The binder covers a largely helical surface of nucleoside 2-deoxyribosyltransferase from Alphaproteobacteria, where small and aromatic side chains form a patch bordered by charged residues. All structures and effects on binding described here are computational predictions, not measurements.

Target sequence: MKNRPTIYFAAPLFNDRERAFNTKVAHELERYAEVFLPQRDGELLSELIQNGMTASLAERRIFRADALAMRNSDLLVAILDGAHIDEAVAFEIGFACGLNCCCVGLQTDTRRALPSGNNPMIGQSLHRIFPELEALYDWVTCWSAEWFATNLRSTA

Starting binder, a 66-residue minibinder: SARREEIDALAERLMTFPVETQLRFQQAMARRAEEMAAGEDDDDGGPFSRADLVRLAKRLLEHLMQ

Co-folded model of the target and the binder:
């Protein structure tokens, strides 16, 4: 029985800058929620292969673990920044949306020109897209308060 | 009303968090309420209505000022 909401953190994690950013944001969100942060809480493909697992088996294991984490989450927070949205992030948004999980995105990157800046499948899968961290933090703070109201009443 | 009572109960629950967290709840709710007031559509999605946010932010502020 859980007393805090769970958030799946969907973000690129392929360099130190990305991983440091993800850690910073996840830490802030953890004031209110348990955050599944794949780079910290999941398994890394390179590490599994380096330790002797075949690529096929490692990929399957990672997919199953991440899919389970998304199934167990109340909210998905997606980092959309980059010249392109990371393909795994795009898949995770679609997967979570298909599970009726609420999905929100952060997009601070102004390089993409459209008003939404995104493919309609991605844009329409996201409940909200925030242009800056403070807006995301404010929204998640309010969202978590409502979760407490709903779930604390149901666990009494 | 029943909704007002639910919001008051939530406020009391939020008051059990550390003071720093209560302040962050209050500030986020106040800013979001202002954002909703400036928009054309007060019913666009979010976990709380504008009225809910105003009431929560007010209750927390009054508590924090004591």
């Amino acid at each position: 029985m859980k007393n805090r909401p769970t958030i799946y953190f969907a973000a690129p994690l392929f360099n130190d800058r990305e991983r440091a950013f993800n850690t910073k944001v996840a830490h802030e969100l953890e004031r209110y929620a348990e955050v599944f942060l794949p780079q910290r809480d999941g398994e890394l493909l390179s590490e599994l292969i380096q330790n002797g697992m075949t690529a096929s088996l490692a990929e399957r294991r990672i997919f199953r673990a991440d899919a389970l984490a998304m199934r167990n989450s109340d909210l998905l927070v997606a980092i959309l920044d980059g010249a392109h949205i990371d393909e795994a992030v795009a898949f995770e948004i679609g997967f979570a949306c298909g599970l009726n999980c609420c999905c929100v995105g952060l997009q601070t990157d102004t390089r993409r020109a459209l008003p939404s800046g995104n493919n309609p499948m991605i844009g329409q899968s996201l409940h909200r897209i925030f242009p800056e961290l403070e807006a995301l933090y404010d929204w998640v703070t309010c969202w978590s308060a409502e979760w407490f109201a709903t779930n604390l009443r149901s666990t009494a | 009303s029943a909704r007002r009572e639910e919001i008051d109960a939530l406020a009391e629950r939020l008051m059990t968090f550390p003071v720093e967290t209560q302040l962050r709840f209050q500030q986020a709710m106040a800013r979001r309420a202002e954002e909703m007031a400036a928009g054309e559509d007060d019913d666009d999605g979010g976990p709380f209505s504008r009225a809910d946010l105003v009431r929560l932010a007010k209750r927390l502020l009054e508590h924090l000022m004591q």

The starting binder meets this surface with two helices and loop residues. Each mutant is built on the running best, and its swaps carry forward only if it takes that place.

## Mutant 1

Following R to D at position 32, this binder is predicted to bind less tightly. In the second helix, R32 rests against target C142 and lies near target R128. Aspartate would relieve that like-charge pairing, but no reliable complex is modelled, so the longer side chain's packing may matter more.

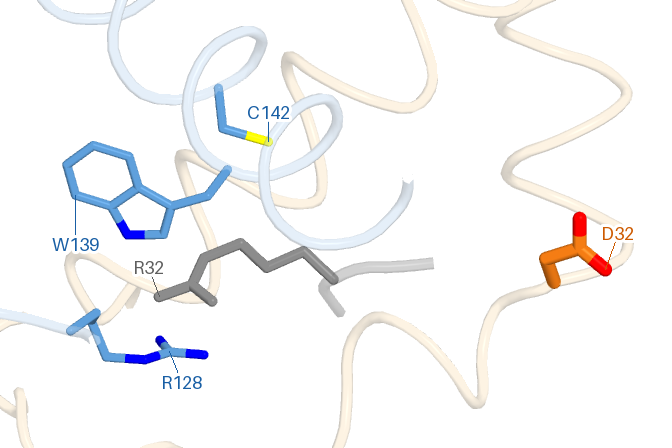
R to D at position 32, overlaid on the earlier pose, with the old side chain gray, the new one orange and target R128, W139 and C142 blue. Throughout, dashed lines are the polar contacts of just the one model drawn; the text counts only contacts that most of the models share.

## Mutant 2

For E to Q at position 20 with F to L at position 25, the model expects binding to fall. Binder E20 forms a salt bridge with target R31, and F25 lies against target Y32 and T141. The mutant's placement is uncertain, and either the lost charge or the lost ring could be responsible.

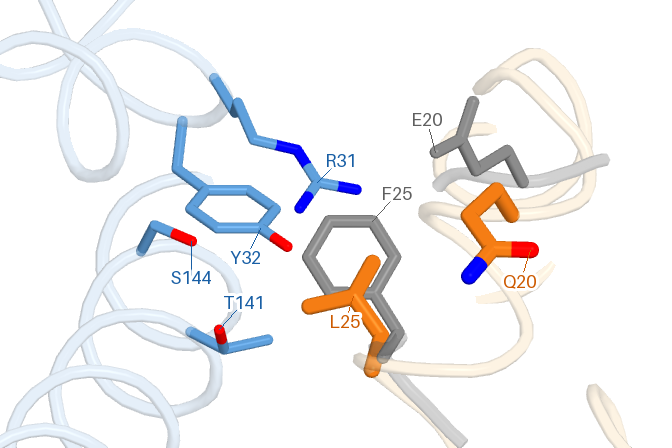
E to Q at position 20 and F to L at position 25, with target R31, Y32 and T141.

## Mutant 3

The binder bearing L to W at position 14 is predicted to underperform the running best. L14, in the first helix, contacts target A145. The tryptophan mutant finds no convincing fit, perhaps because an indole is too bulky here.

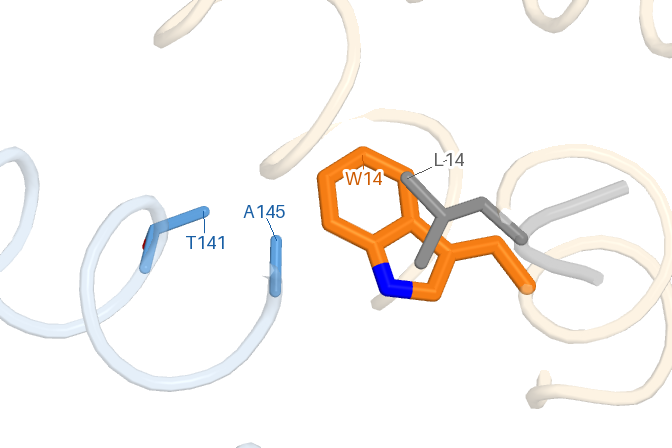
L to W at position 14, with target T141 and A145.

## Mutant 4

Following L to F at position 14 and F to H at position 25, weaker binding is expected. One swap enlarges the side chain facing target A145, and the other makes the ring facing target Y32 and T141 more polar. No dependable pose emerges, and their effects cannot be separated.

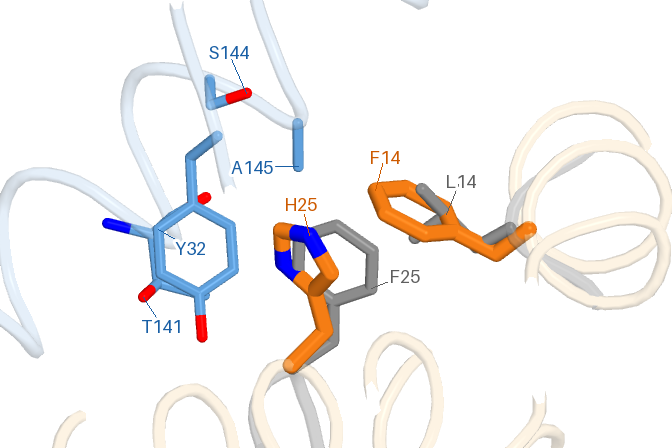
L to F at position 14 and F to H at position 25, with target Y32, T141 and A145.

## Mutant 5

For M to W at position 29 with G to Y at position 45, predicted binding falls. Binder M29 only grazes target C142 and A145, as loop residue G45 does target H127. The mutant is not docked reliably. Tryptophan may overfill its space, or the loop may need glycine's flexibility.

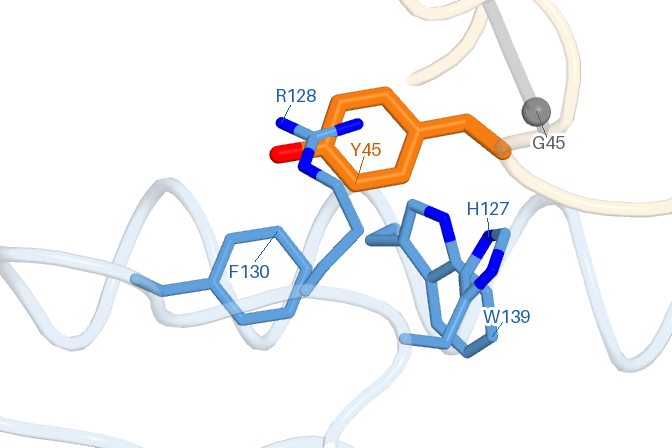
G to Y at position 45, overlaid on the earlier pose, with target H127, R128, F130 and W139.

## Mutant 6

The binder bearing A to K at position 28 is expected to fall short of the running best. A28 sits against target D138 and T141. Lysine could in principle pair with the aspartate, but no clear binding mode results, suggesting that a long side chain fits poorly.

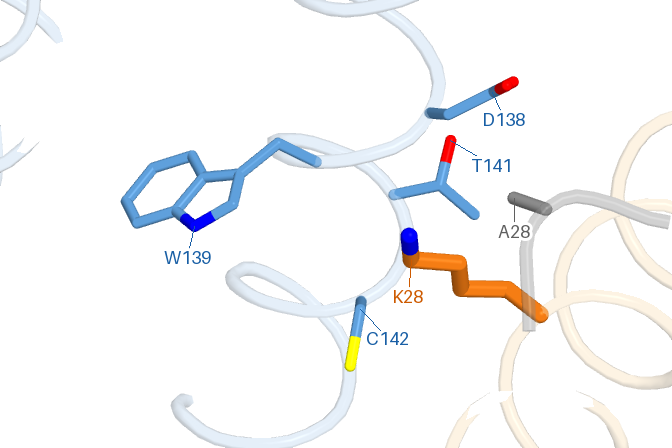
A to K at position 28, with target D138, T141 and C142.

## Mutant 7

Following R to V at position 13 and E to D at position 20, this binder is predicted to bind far more tightly and becomes the running best. R13 lies against target L152, whereas V13 only brushes target F148 and L152. D20 preserves the salt bridge to target R31 with a shorter side chain.

Elsewhere, binder L10 gains contact with target F148 and binder T21 with target R31. Binder R24 no longer crowds that like-charged arginine, and binder L14 leaves target A145. The gain may reflect this resettling of the interface, and neither swap can be credited alone.

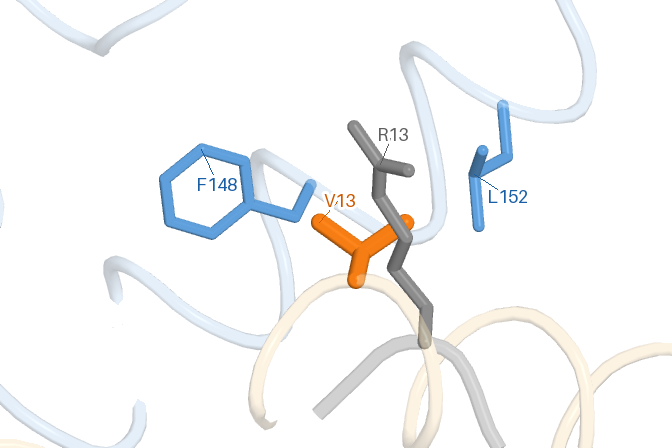
R to V at position 13, with target F148 and L152.

## Mutant 8

For A to H at position 28, the model expects binding to fall sharply. Alanine's methyl group tucks against target D138 and T141, while the histidine mutant has no trustworthy pose. A rigid ring is probably hard to accommodate so near the target helix.

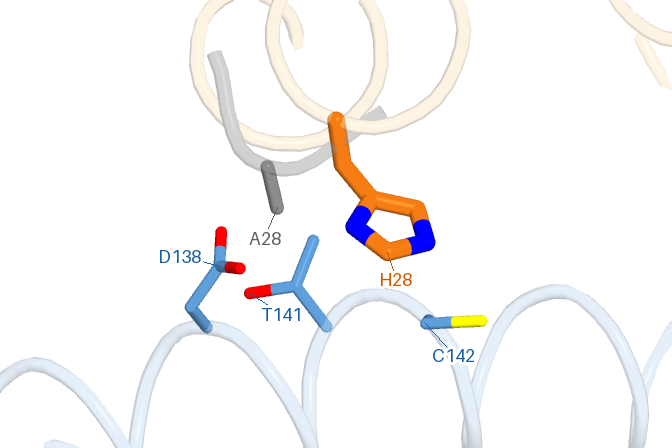
A to H at position 28, with target D138, T141 and C142.

## Mutant 9

The binder bearing L to A at position 10 and F to W at position 17 is predicted to trail the running best by far. L10 covers target F148 and A149, and loop residue F17 nestles among target R4, Y32 and F148. The complex becomes uncertain, possibly through lost packing at one site, crowding at the other, or both.

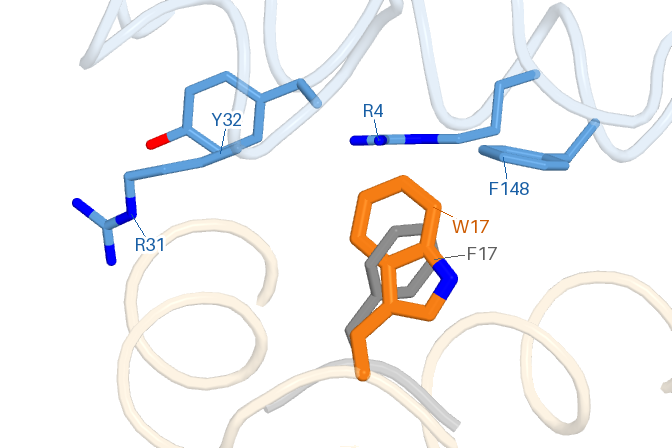
F to W at position 17, with target R4, Y32 and F148.

## Mutant 10

Following F to E at position 17 and R to E at position 32, much weaker binding is predicted. Binder R32 now scarcely reaches target C142, whereas F17 engages target R4, Y32 and F148. Losing the ring seems the likelier cause, though no reliable structure supports this.

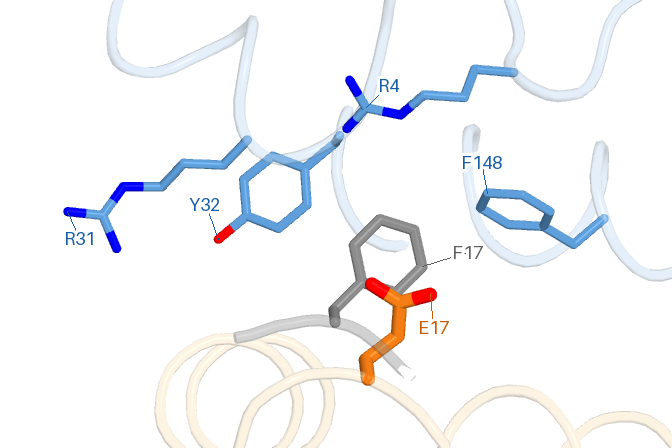
F to E at position 17, with target R4, Y32 and F148.

## Mutant 11

For F to V at position 17, the model expects a steep drop in binding, and the binder's placement is unresolved. Valine is hydrophobic but short and branched, so it probably cannot span target R4, Y32 and F148 as phenylalanine does.

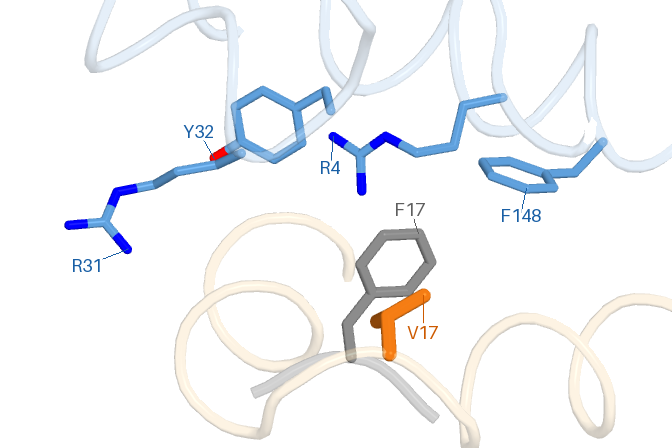
F to V at position 17, with target R4, Y32 and F148.

## Mutant 12

The binder bearing F to E at position 17 alone is predicted to fare far worse than the running best. This swap is enough to leave the pose in doubt without any change at position 32. A carboxylate is presumably a poor partner for the rings of target Y32 and F148.

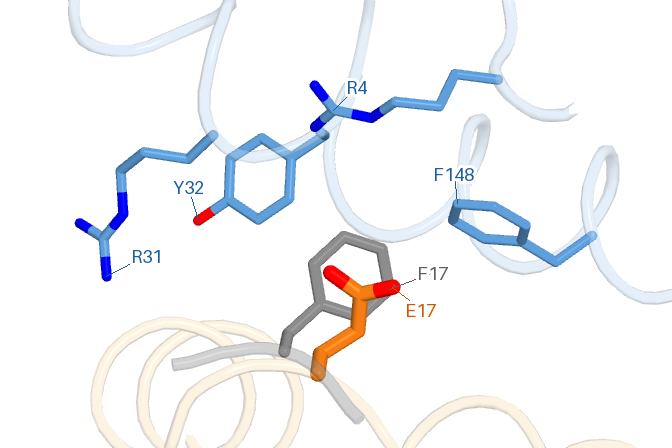
F to E at position 17, with target R4, R31, Y32 and F148.

## Mutant 13

Following A to R at position 28, this binder is expected to bind less tightly. Arginine keeps alanine's contacts with target D138 and T141, adds target Y137, and forms salt bridges with target E28, E134 and D138. Binder V13 also gains target F148. However, binder F25 loses target A145, and binder R24 presses against the like-charged target R31. These shifts may outweigh the new salt bridges.

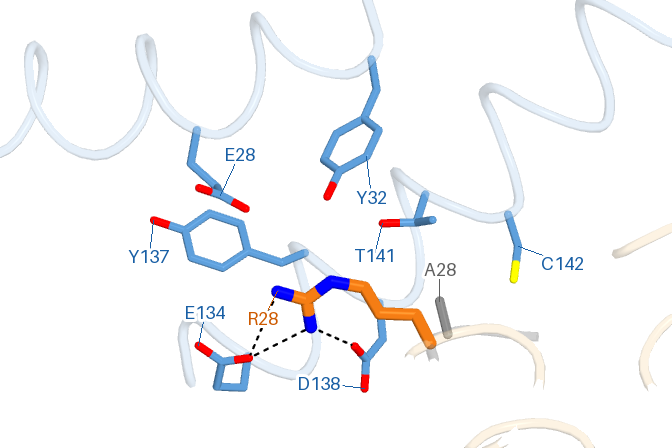
A to R at position 28, with target E28, E134, Y137, D138 and T141.

## Mutant 14

For F to Y at position 17, modelled binding falls a long way. Tyrosine keeps target F148 but loses target R4 and Y32. Binder T21 and R24 now meet target Y32, giving up a contact with target R31 and a salt bridge with target E28, respectively. Binder F25 loses target A145. One added hydroxyl appears to displace the neighbouring helix.

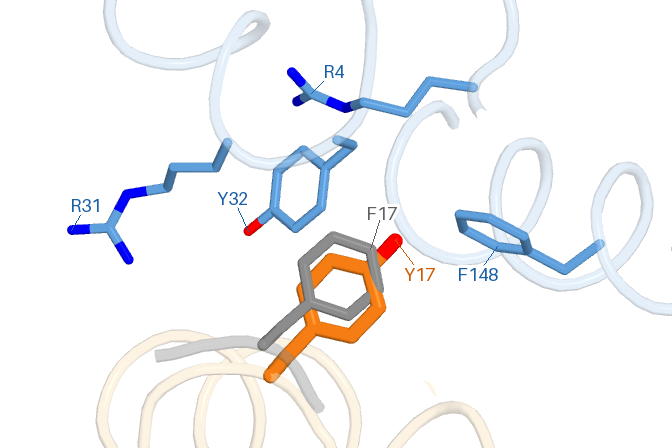
F to Y at position 17, with target R4, Y32 and F148.

## Mutant 15

The binder bearing M to F at position 29 is predicted to outperform the running best by a wide margin, and replaces it. Where methionine only skims target C142 and A145, phenylalanine packs against both, with no contact changes elsewhere. The ring likely fills the space above these small residues.

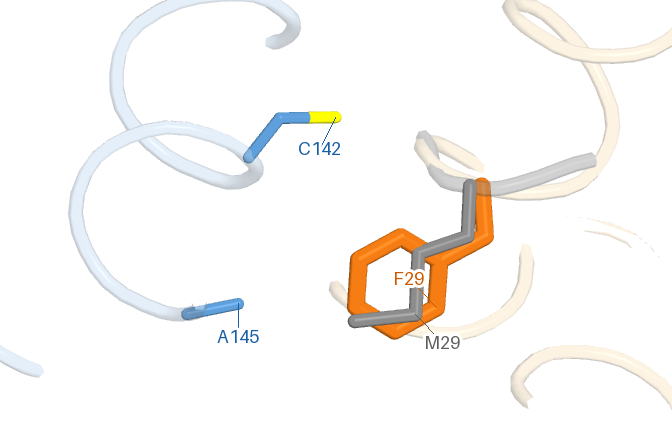
M to F at position 29, with target C142 and A145.

## Mutant 16

Following F to P at position 17, this binder is expected to bind far less tightly. F17 lies against target Y32 and F148 in the running best, and the mutant cannot be placed with confidence. Proline removes the aromatic surface and may also distort the loop.

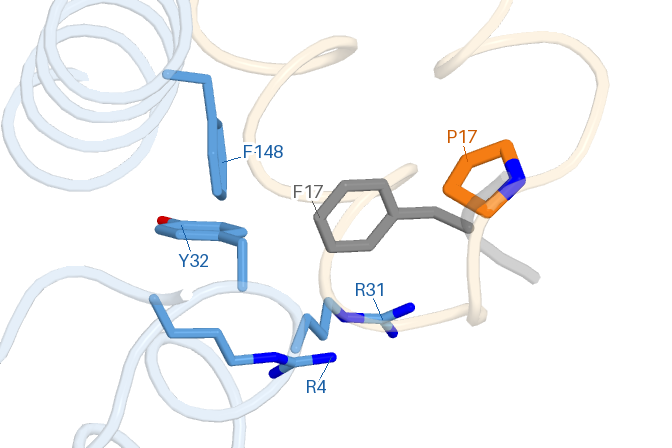
F to P at position 17, overlaid on the earlier pose, with target Y32 and F148.

## Mutant 17

For F to E at position 17 with A to V at position 28, the model expects binding to fall. E17 trades packing against target Y32 and F148 for a salt bridge with target R4, while V28 retains target D138 and T141. Binder V13 and L14 gain target F148, and binder T21 gains target Y32, but binder R24 loses its bridge to target E28. The new contacts apparently fail to replace the ring, although valine's share is unknown.

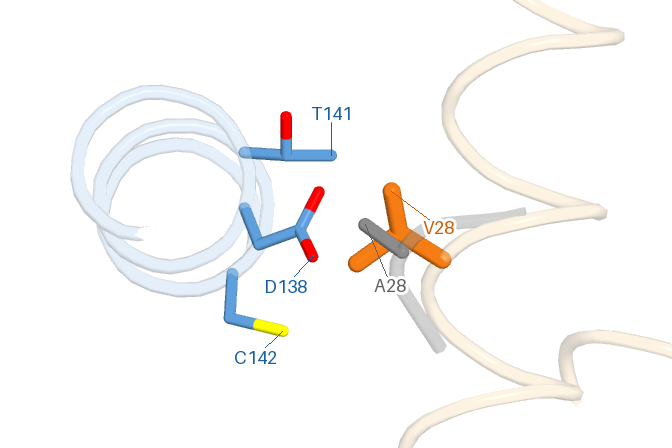
A to V at position 28, with target D138, T141 and C142.

## Mutant 18

The binder bearing P to I at position 47 is predicted to outperform the running best, and the swap is kept. Both loop residues lie against target E146, but isoleucine adds a backbone hydrogen bond to it, plausibly through the amide hydrogen that proline lacks. Binder D41 also gains a salt bridge with target R128, and binder F48 reaches target A149.

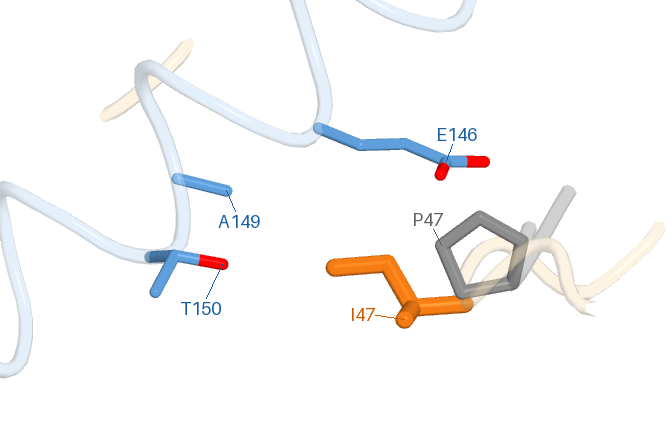
P to I at position 47, with target E146, A149 and T150.

## What the target favors

The overall best is mutant 18, predicted to bind far better than the start. It combines R to V at position 13, E to D at position 20, M to F at position 29 and P to I at position 47.

Final sequence: SARREEIDALAEVLMTFPVDTQLRFQQAFARRAEEMAAGEDDDDGGIFSRADLVRLAKRLLEHLMQ

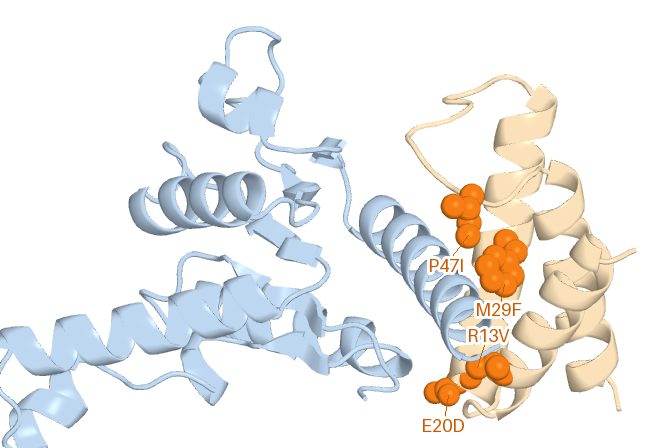
The final complex, with the target pale blue, the binder pale orange and side chains that differ from the start as orange spheres.

The predictions favor hydrophobic cover for the central patch: binder L10 on target F148, A149 and L152, binder F17 on target Y32 and F148, and binder F25, F29 and F48 around target A145. At the rim they favor complementary charges, with binder E6 pairing with target R153, D20 with target R31, R24 with target E28 and E134, R31 with target D138, and D41 and D44 with target R128. Isoleucine suits position 47, where the backbone bonds to target E146, while V13 and D20 are supported only as a pair.

The predictions argue against replacing F17, even with tyrosine, and against exchanging the small A28 for lysine, histidine or arginine, even where salt bridges result. Tryptophan at position 14 and aspartate at position 32 are also disfavored.